# Side-chain swaps in a minibinder for flavin reductase

The target is a flavin reductase from Burkholderiales, or possibly one domain of it. Its site spans helices, strands and loops, which our 77-residue binder meets with a long loop and two helices. The binding effects discussed here come from predicted structures, and nothing has been measured.

Target sequence: MNSALPTSVLRSALPFSQREFRDALGQFATGVTIITARSAEGHAVGSTVSSFNALSLAPSLVLWSLGLKANSLPVFRHCTHYAIHVLAASQKPLAELFARKGADRFSHTPHHDSEHGVPLLEGCSAVFECRNLRQHEEGDHLLFIGEVDRCEHHTDRAPLLYHSGHMHAHGFVR

Starting binder: VSDDDDELYEFESLQPKPKDLSELNMPIGSPAFQQYMIDYAKAQLREMKNPAERLRFIESFVRREGREDLLDELEAV

The predicted pose of the binder on its target:
């Protein structure tokens, strides 16, 4: 029943447009993350991502998704580990840098490597180091399930917020 | 692909894509970009209290930017 037709056909029959759907999703404010990994050849990749969310406490699981056409997808699909960086409000420039196509972003970004060779960005509000546990293709995205094996946080670094297409560098933290 | 897919920007979100990235719209590696990243580094250092974290950040930044001449200035932030 639910797999006989392409998703695009079902979407075109809906009482709302893709723009309306995106606008509605935009009312759910999120943090902003940069997710990093390293290819088997040793190349660092990173993507600015707003789909990060919690999944489980026991085991410690998180989720996020990446478009099937993303340039970084082959690395994230096959890497054993990745790191999720919750950006501080002062890191809006970094979110912008990692969102730009072109130049090697890591040549302009302070970082060090984890014990698994994953780039760890400096100065973030929180970091989750993840094992690439499971993936599911859903529509036009790949859903990632990460098992967190290390995390840290800094409550004195207000998080960068994302709402309705705008990054807000003035969080609600004191 | 949606009309929000911009050849210049890769932001992975199903929300509306960022509308106002004008602050980082100069060419990568230009003098304006270099100053923008120096200002970013200073803003980050003002939030870092741990001396080891600060040193690691400064050393990584000046090495990657080829600006070891900024070491003393950044240590003083």
């Amino acid at each position: 029943m639910n797999s006989a037709l392409p998703t695009s056909v079902l979407r075109s029959a809906l009482p709302f447009s893709q723009r309306e759907f995106r606008d509605a999703l935009g009312q759910f404010a999120t943090g902003v993350t940069i997710i990093t990994a390293r290819s088997a050849e040793g190349h660092a990749v990173g993507s600015t991502v707003s789909s990060f969310n919690a999944l489980s406490l026991a085991p410690s699981l998180v989720l996020w998704s990446l478009g099937l056409k993303a340039n970084s997808l082959p690395v994230f699909r096959h890497c054993t580990h990745y790191a999720i960086h919750v950006l501080a409000a002062s890191q809006k420039p970094l979110a912008e840098l990692f969102a730009r196509k072109g130049a090697d972003r890591f040549s302009h970004t302070p970082h060090h490597d984890s014990e698994h060779g994953v780039p760890l960005l400096e100065g973030c509000s929180a970091v989750f180091e993840c094992r690439n546990l499971r993936q599911h293709e859903e529509g036009d995205h790949l859903l990632f399930i990460g098992e967190v094996d290390r995390c840290e946080h800094h409550t004195d670094r207000a998080p960068l917020l994302y709402h309705s297409g705008h990054m807000h560098a003035h969080g609600f933290v004191r | 692909v949606s009309d929000d897919d911009d050849e210049l920007y890769e932001f992975e979100s199903l929300q509306p894509k960022p509308k106002d990235l004008s602050e980082l719209n100069m060419p990568i590696g230009s003098p304006a970009f270099q100053q923008y990243m120096i200002d970013y580094a200073k803003a980050q250092l003002r939030e870092m209290k741990n001396p080891a974290e600060r040193l690691r950040f400064i050393e990584s930044f000046v090495r990657r930017e080829g600006r070891e001449d900024l070491l003393d200035e950044l240590e003083a932030v």

Each mutant is built on the running best, initially the starting binder, and compared with it. Swapped residues belong to the binder, and the partners they touch belong to the target.

## E53Q

Q: Glu53, in the second helix, forms a salt bridge with Arg157 but sits near the like-charged Glu122. What does E53Q do to the strength of the complex?

A: It is predicted to weaken it. Gln53 only grazes Gly123. The bridge is probably worth more than relief from the repulsion.

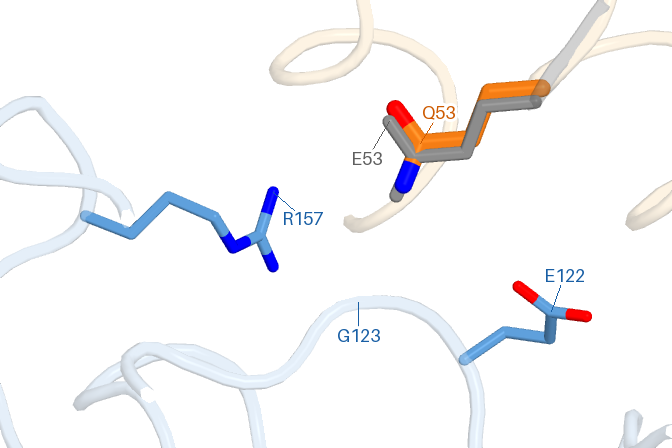
E53Q near target Glu122, Gly123 and Arg157, with the old side chain gray, the new one orange and target residues blue. Dashes in these pictures mark polar contacts in a single prediction; the text goes by what most predictions agree on, which may be fewer bonds.

## V1H+D3Q+L24F+R64V

Q: Val1 and Asp3 have no steady partners. Leu24 packs against Glu96, Leu97 and Arg100, while Arg64 touches Ser107 and hydrogen-bonds to His111. Any binding penalty from V1H+D3Q+L24F+R64V?

A: None is predicted, and no bonus either. Phe24 keeps leucine's contacts, and Val64 rests on Ser107 and His108. The bonds to His111 seem dispensable, unless another swap compensates.

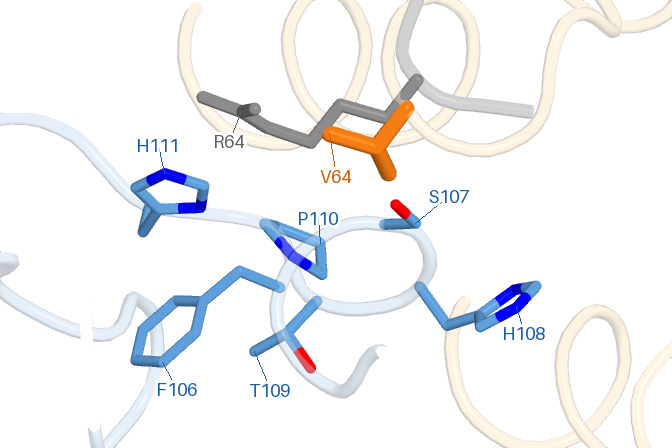
R64V beside target Phe106 through His111.

## F57L

Q: Phe57, in the second helix, lies against Pro110 and Glu122. Does F57L enhance binding?

A: No, it reduces predicted binding. Leucine keeps both partners but may cover proline less well than a flat ring does. Binder Tyr40 and Gln44 also lose hydrogen bonds.

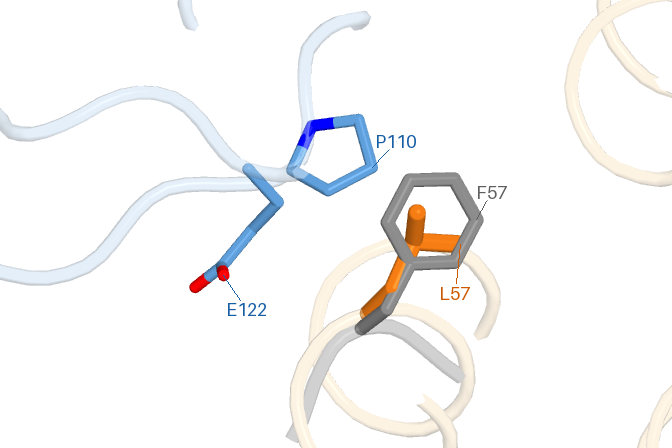
F57L with target Pro110 and Glu122.

## D6G+L14H+E53K

Q: Asp6 brushes Lys101, Leu14 rests on His141, and Glu53 pairs with Arg157. Does D6G+L14H+E53K retain less affinity than the running best?

A: Yes, far less by prediction, and no reliable pose emerges. Lysine facing Arg157 could be repelled, but the swaps cannot be separated.

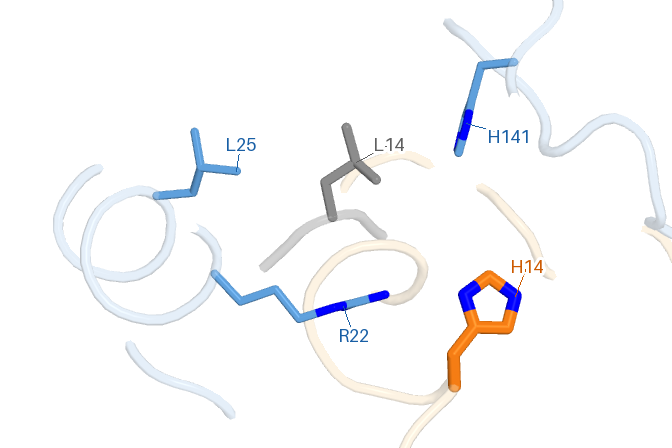
L14H, overlaid on the earlier pose, near target Arg22, Leu25 and His141.

## R56N

Q: Arg56, in the second helix, forms a salt bridge with Glu122. How does R56N fare against the running best?

A: It fares worse in the model. Asn56 has no steady partner, presumably lacking both the reach and the charge to hold Glu122.

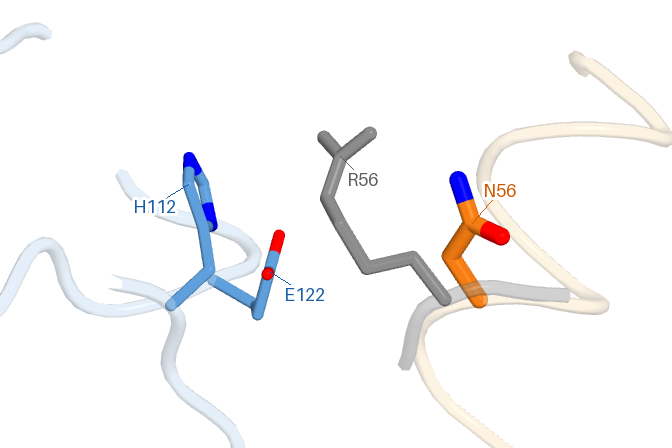
R56N near target His112 and Glu122.

## Q15E+F57Y+R64Y

Q: The loop's Gln15 packs against Leu25, Gly26 and Tyr162 and hydrogen-bonds to Arg22, Phe28 and Thr30. Phe57 covers Pro110, and Arg64 bonds to His111. Is binding enhanced by Q15E+F57Y+R64Y?

A: No, predicted binding is greatly diminished, and the placement is uncertain. Glutamate cannot donate side-chain hydrogen bonds as glutamine does, though either tyrosine could also be responsible.

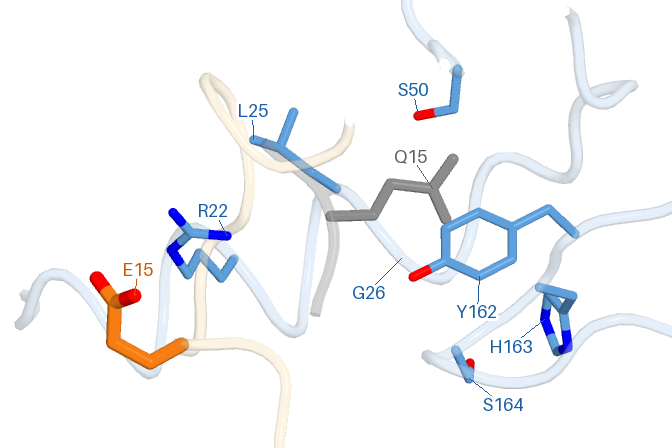
Q15E, overlaid on the earlier pose, among target Arg22, Leu25, Gly26 and Tyr162.

## E23Q

Q: The loop's Glu23 sits near another negative charge, Glu96. What does E23Q do to the strength of the complex?

A: It is predicted to strengthen it, and this mutant becomes the running best. Gln23 hydrogen-bonds to Arg100 and the backbone of Pro93, and its own backbone bonds to Glu96. Removing the charge probably lets the loop settle against this target helix.

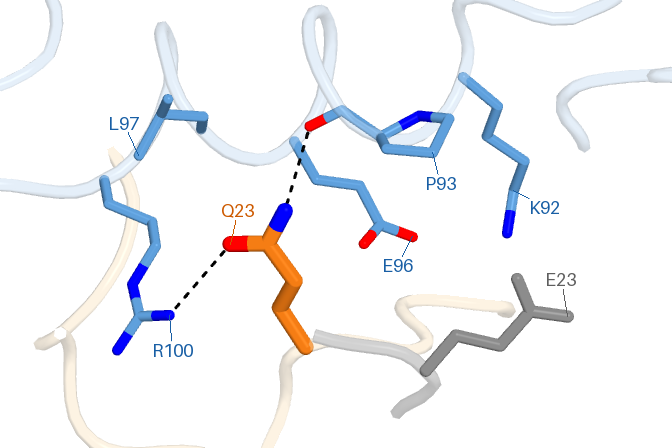
E23Q with target Pro93, Glu96, Leu97 and Arg100.

## F57L with Gln23 in place

Q: Phe57 still lies against Pro110 and Glu122. Any binding penalty from F57L in this background?

A: Yes, a large predicted penalty. Leucine again keeps both partners, while binder Gln23 loses its side-chain bond to Arg100. The ring may help seat the whole binder.

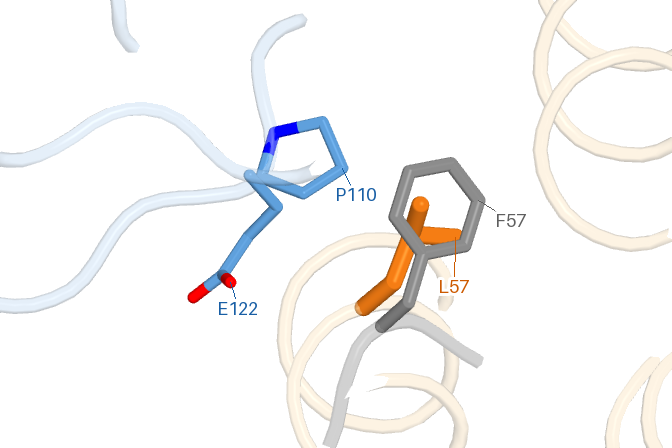
F57L beside target Pro110 and Glu122.

## K17S

Q: The loop's Lys17 lies near the similarly positive Arg22. Does K17S enhance binding?

A: No, predicted binding is about the same, so lysine stays. Ser17 hydrogen-bonds to Arg22, but binder Ser13 and Gln23 each lose a backbone bond, perhaps cancelling the gain.

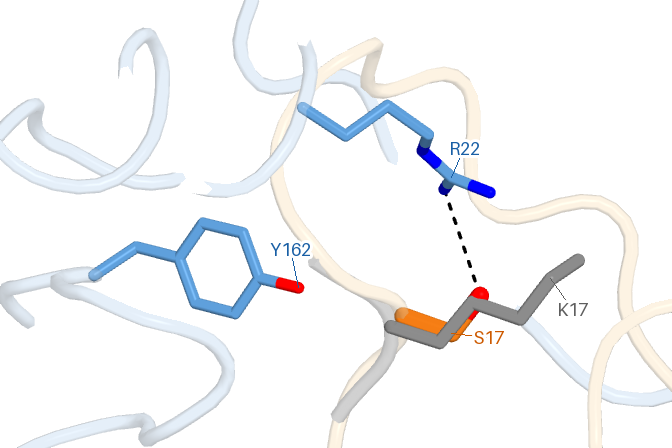
K17S near target Arg22 and Tyr162.

## Q15F+D20E+A43T+F57P

Q: Gln15 bonds to Thr30, Asp20's backbone bonds to Lys92, Ala43 skims Ser90, and Phe57 covers Pro110. Does Q15F+D20E+A43T+F57P retain less affinity than the running best?

A: Yes, much less is predicted, with no trustworthy pose. Phenylalanine may crowd position 15 and proline may disrupt the second helix, but neither is tested alone.

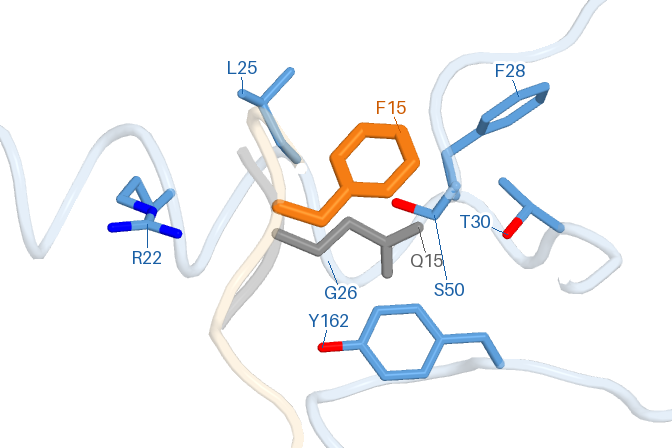
Q15F near target Gly26, Phe28, Thr30 and Tyr162.

## E12D+L24F+Q44N

Q: Glu12 bonds to the backbones of Thr48, Ser50 and Gly67. Leu24 now lacks a steady partner, and Gln44, in the first helix, bonds to Ser90 and Gln91. How does E12D+L24F+Q44N fare?

A: It fares better in the model and becomes the running best. Asp12 and Asn44 keep those bonds and add new ones, to His141 and the Gly123 backbone respectively. Phe24 packs against Arg100. The shorter polar side chains may fit more snugly, but no swap can claim the credit alone.

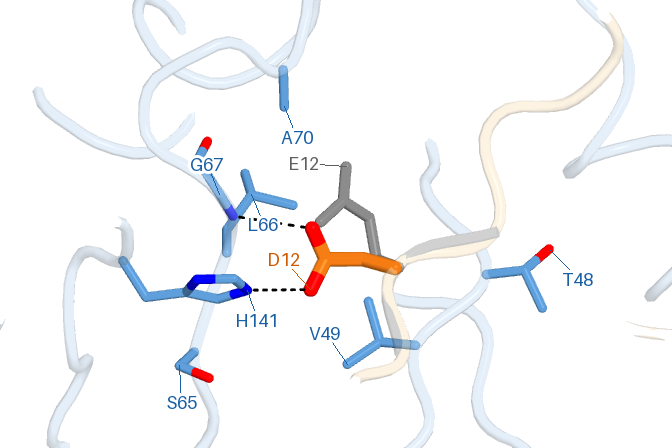
E12D among target Thr48, Val49, Leu66, Gly67 and His141.

## S22E

Q: The loop's Ser22 bonds through its backbone to Glu96. Is binding enhanced by S22E?

A: No, predicted binding is diminished. Glu22 makes no steady contact, and binder Gln23 loses its bond to Pro93. The loop seems to shift, although the contacts do not say why.

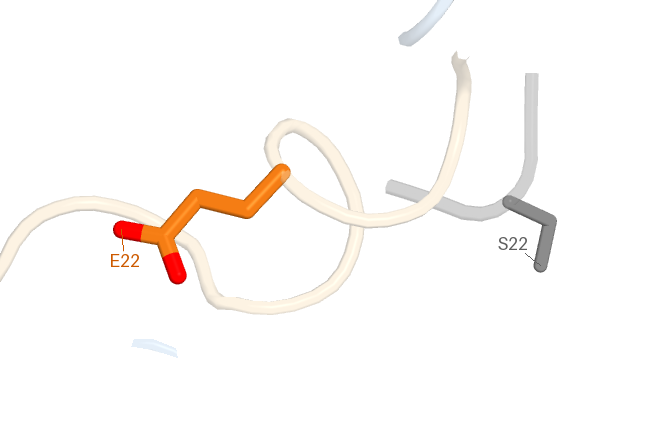
S22E, with the old binder overlaid on the new pose and no target residue near enough to draw.

## E10Q+Q23K+Y40H

Q: Glu10 pairs with Arg105 and bonds to Asn71. Gln23 bonds to Pro93 and Arg100, and Tyr40 packs against Gln91, Pro93, Leu94 and Pro110. What does E10Q+Q23K+Y40H do to the strength of the complex?

A: It is predicted to weaken it sharply. Gln10 loses Arg105 and Asn71, and Lys23 has no steady partner. His40 gains a bond to Ser90 but gives up Leu94 and Pro110. Losses at all three positions probably add up.

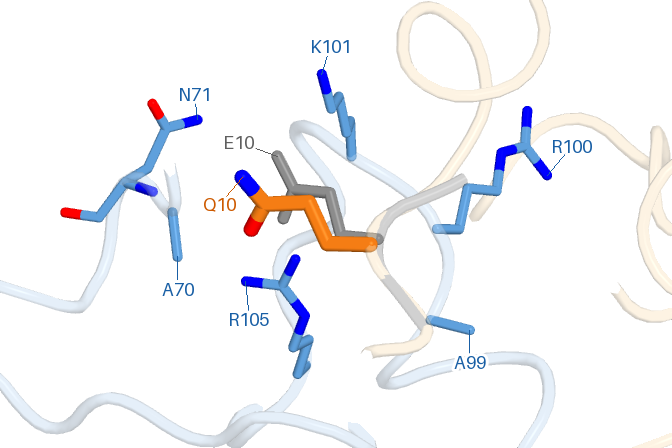
E10Q near target Asn71, Ala99, Lys101 and Arg105.

## L14Q+K17F+E65M

Q: Leu14 rests on His141, Lys17 is near Arg22, and Glu65 hydrogen-bonds to His108. Any binding penalty from L14Q+K17F+E65M?

A: Yes, a predicted penalty. Gln14 gains a bond to His141, but Phe17 only brushes the target and Met65 packs against His108 without bonding. That lost bond may matter, as may the one binder Gln15 loses to Thr30.

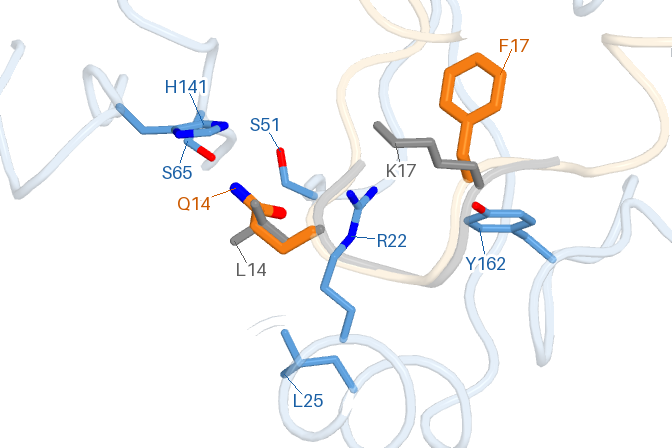
L14Q and K17F near target Arg22, His141 and Tyr162.

## Y9V+M26Q+F61N+R64E

Q: Tyr9 touches Ala99, Met26's backbone bonds to Arg100, Phe61 packs against Pro110, and Arg64 bonds to Thr109 and His111. Does Y9V+M26Q+F61N+R64E enhance binding?

A: No, predicted binding falls steeply, and the complex cannot be placed with confidence. Removing a ring from Pro110 is one plausible cause, and reversing the charge at 64 is another.

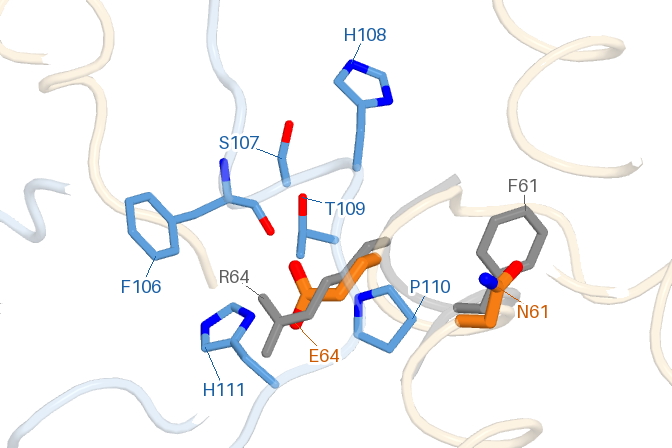
R64E and F61N beside target Phe106 through His111.

## P16Y

Q: The loop's Pro16 packs against Arg22 and Ser164, and its backbone bonds to Tyr162. Does P16Y retain less affinity than the running best?

A: Yes, it is predicted to retain less, even though Tyr16 adds hydrogen bonds to Arg19 and Asp23. Binder Phe11 changes partners, suggesting that proline's rigidity helps shape the loop.

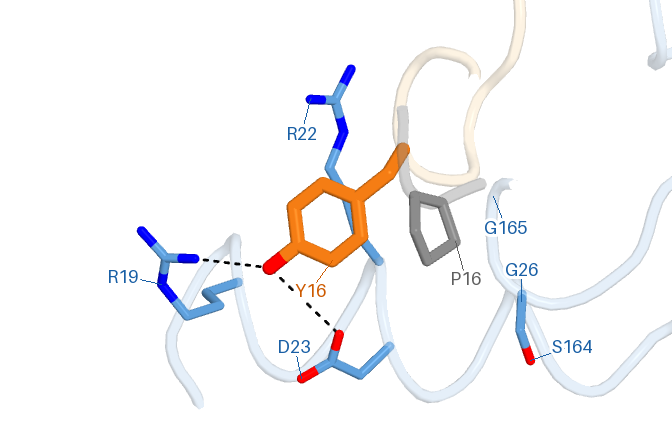
P16Y near target Arg19, Arg22, Asp23 and Ser164.

## L8D+Y9I+S22E+N50D

Q: Leu8 grazes Ala99 and Lys101, Tyr9 packs against Ala99, Ser22's backbone bonds to Glu96, and Asn50 has no steady partner. How does L8D+Y9I+S22E+N50D fare?

A: It fares better by prediction and becomes the running best. Asp8 and Ile9 make only glancing contact, Asp50 makes no steady contact, and Glu22 keeps the backbone bond. These contacts do not explain the gain. Since S22E alone was unfavorable, its effect may depend on the accompanying swaps.

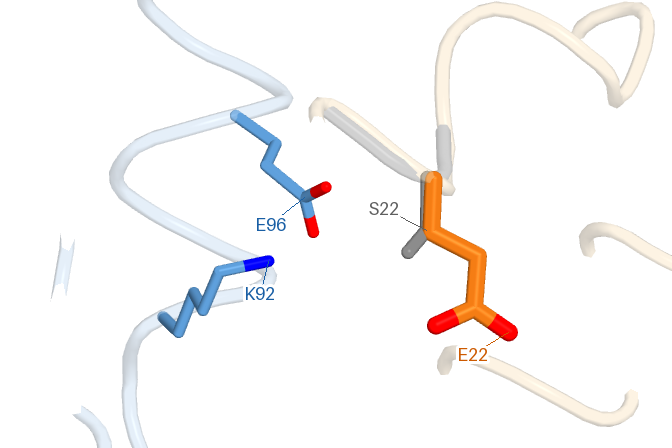
S22E near target Lys92 and Glu96.

## What this target wants

The overall best carries E23Q, E12D+L24F+Q44N and L8D+Y9I+S22E+N50D. It is predicted to bind far better than the starting binder, with a confidently modelled interface.

Final binder: VSDDDDEDIEFDSLQPKPKDLEQFNMPIGSPAFQQYMIDYAKANLREMKDPAERLRFIESFVRREGREDLLDELEAV

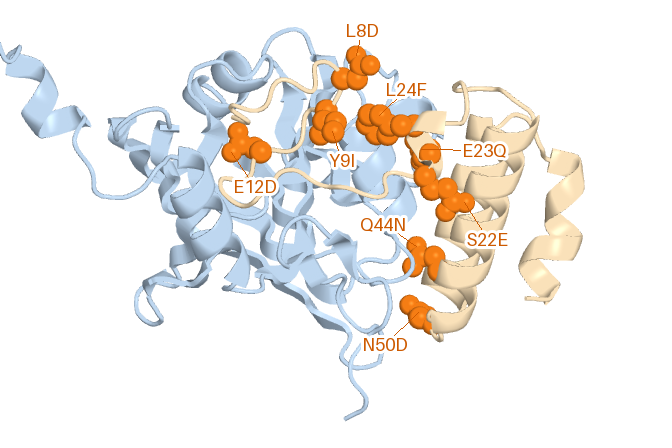
The final complex, with the target pale blue, the binder pale orange and side chains that differ from the start as orange spheres.

In the binder's loop, the predictions favor a neutral amide at 23, beside target Glu96 and Arg100, and proline at 16. Binder Glu10, Phe11, Asp12 and Gln15 also carry much of the interface, offering an acid for Arg105, a ring for Tyr162 and polar groups for hydrogen bonding. None of these four is tested alone, so their case is less certain.

In the helices, they favor an aromatic ring at 57 over target Pro110, an acid at 53 for Arg157 and a long, positive side chain at 56 for Glu122. Binder Tyr40 and Phe61 add packing around Pro110. Asp12, Phe24 and Asn44 are supported as a group.

The changes to avoid are those that break the two helical salt bridges, shrink Phe57 to leucine, replace Pro16 with a bulky ring or put an acid back at 23. As P16Y shows, extra hydrogen bonds alone do not guarantee better predicted binding.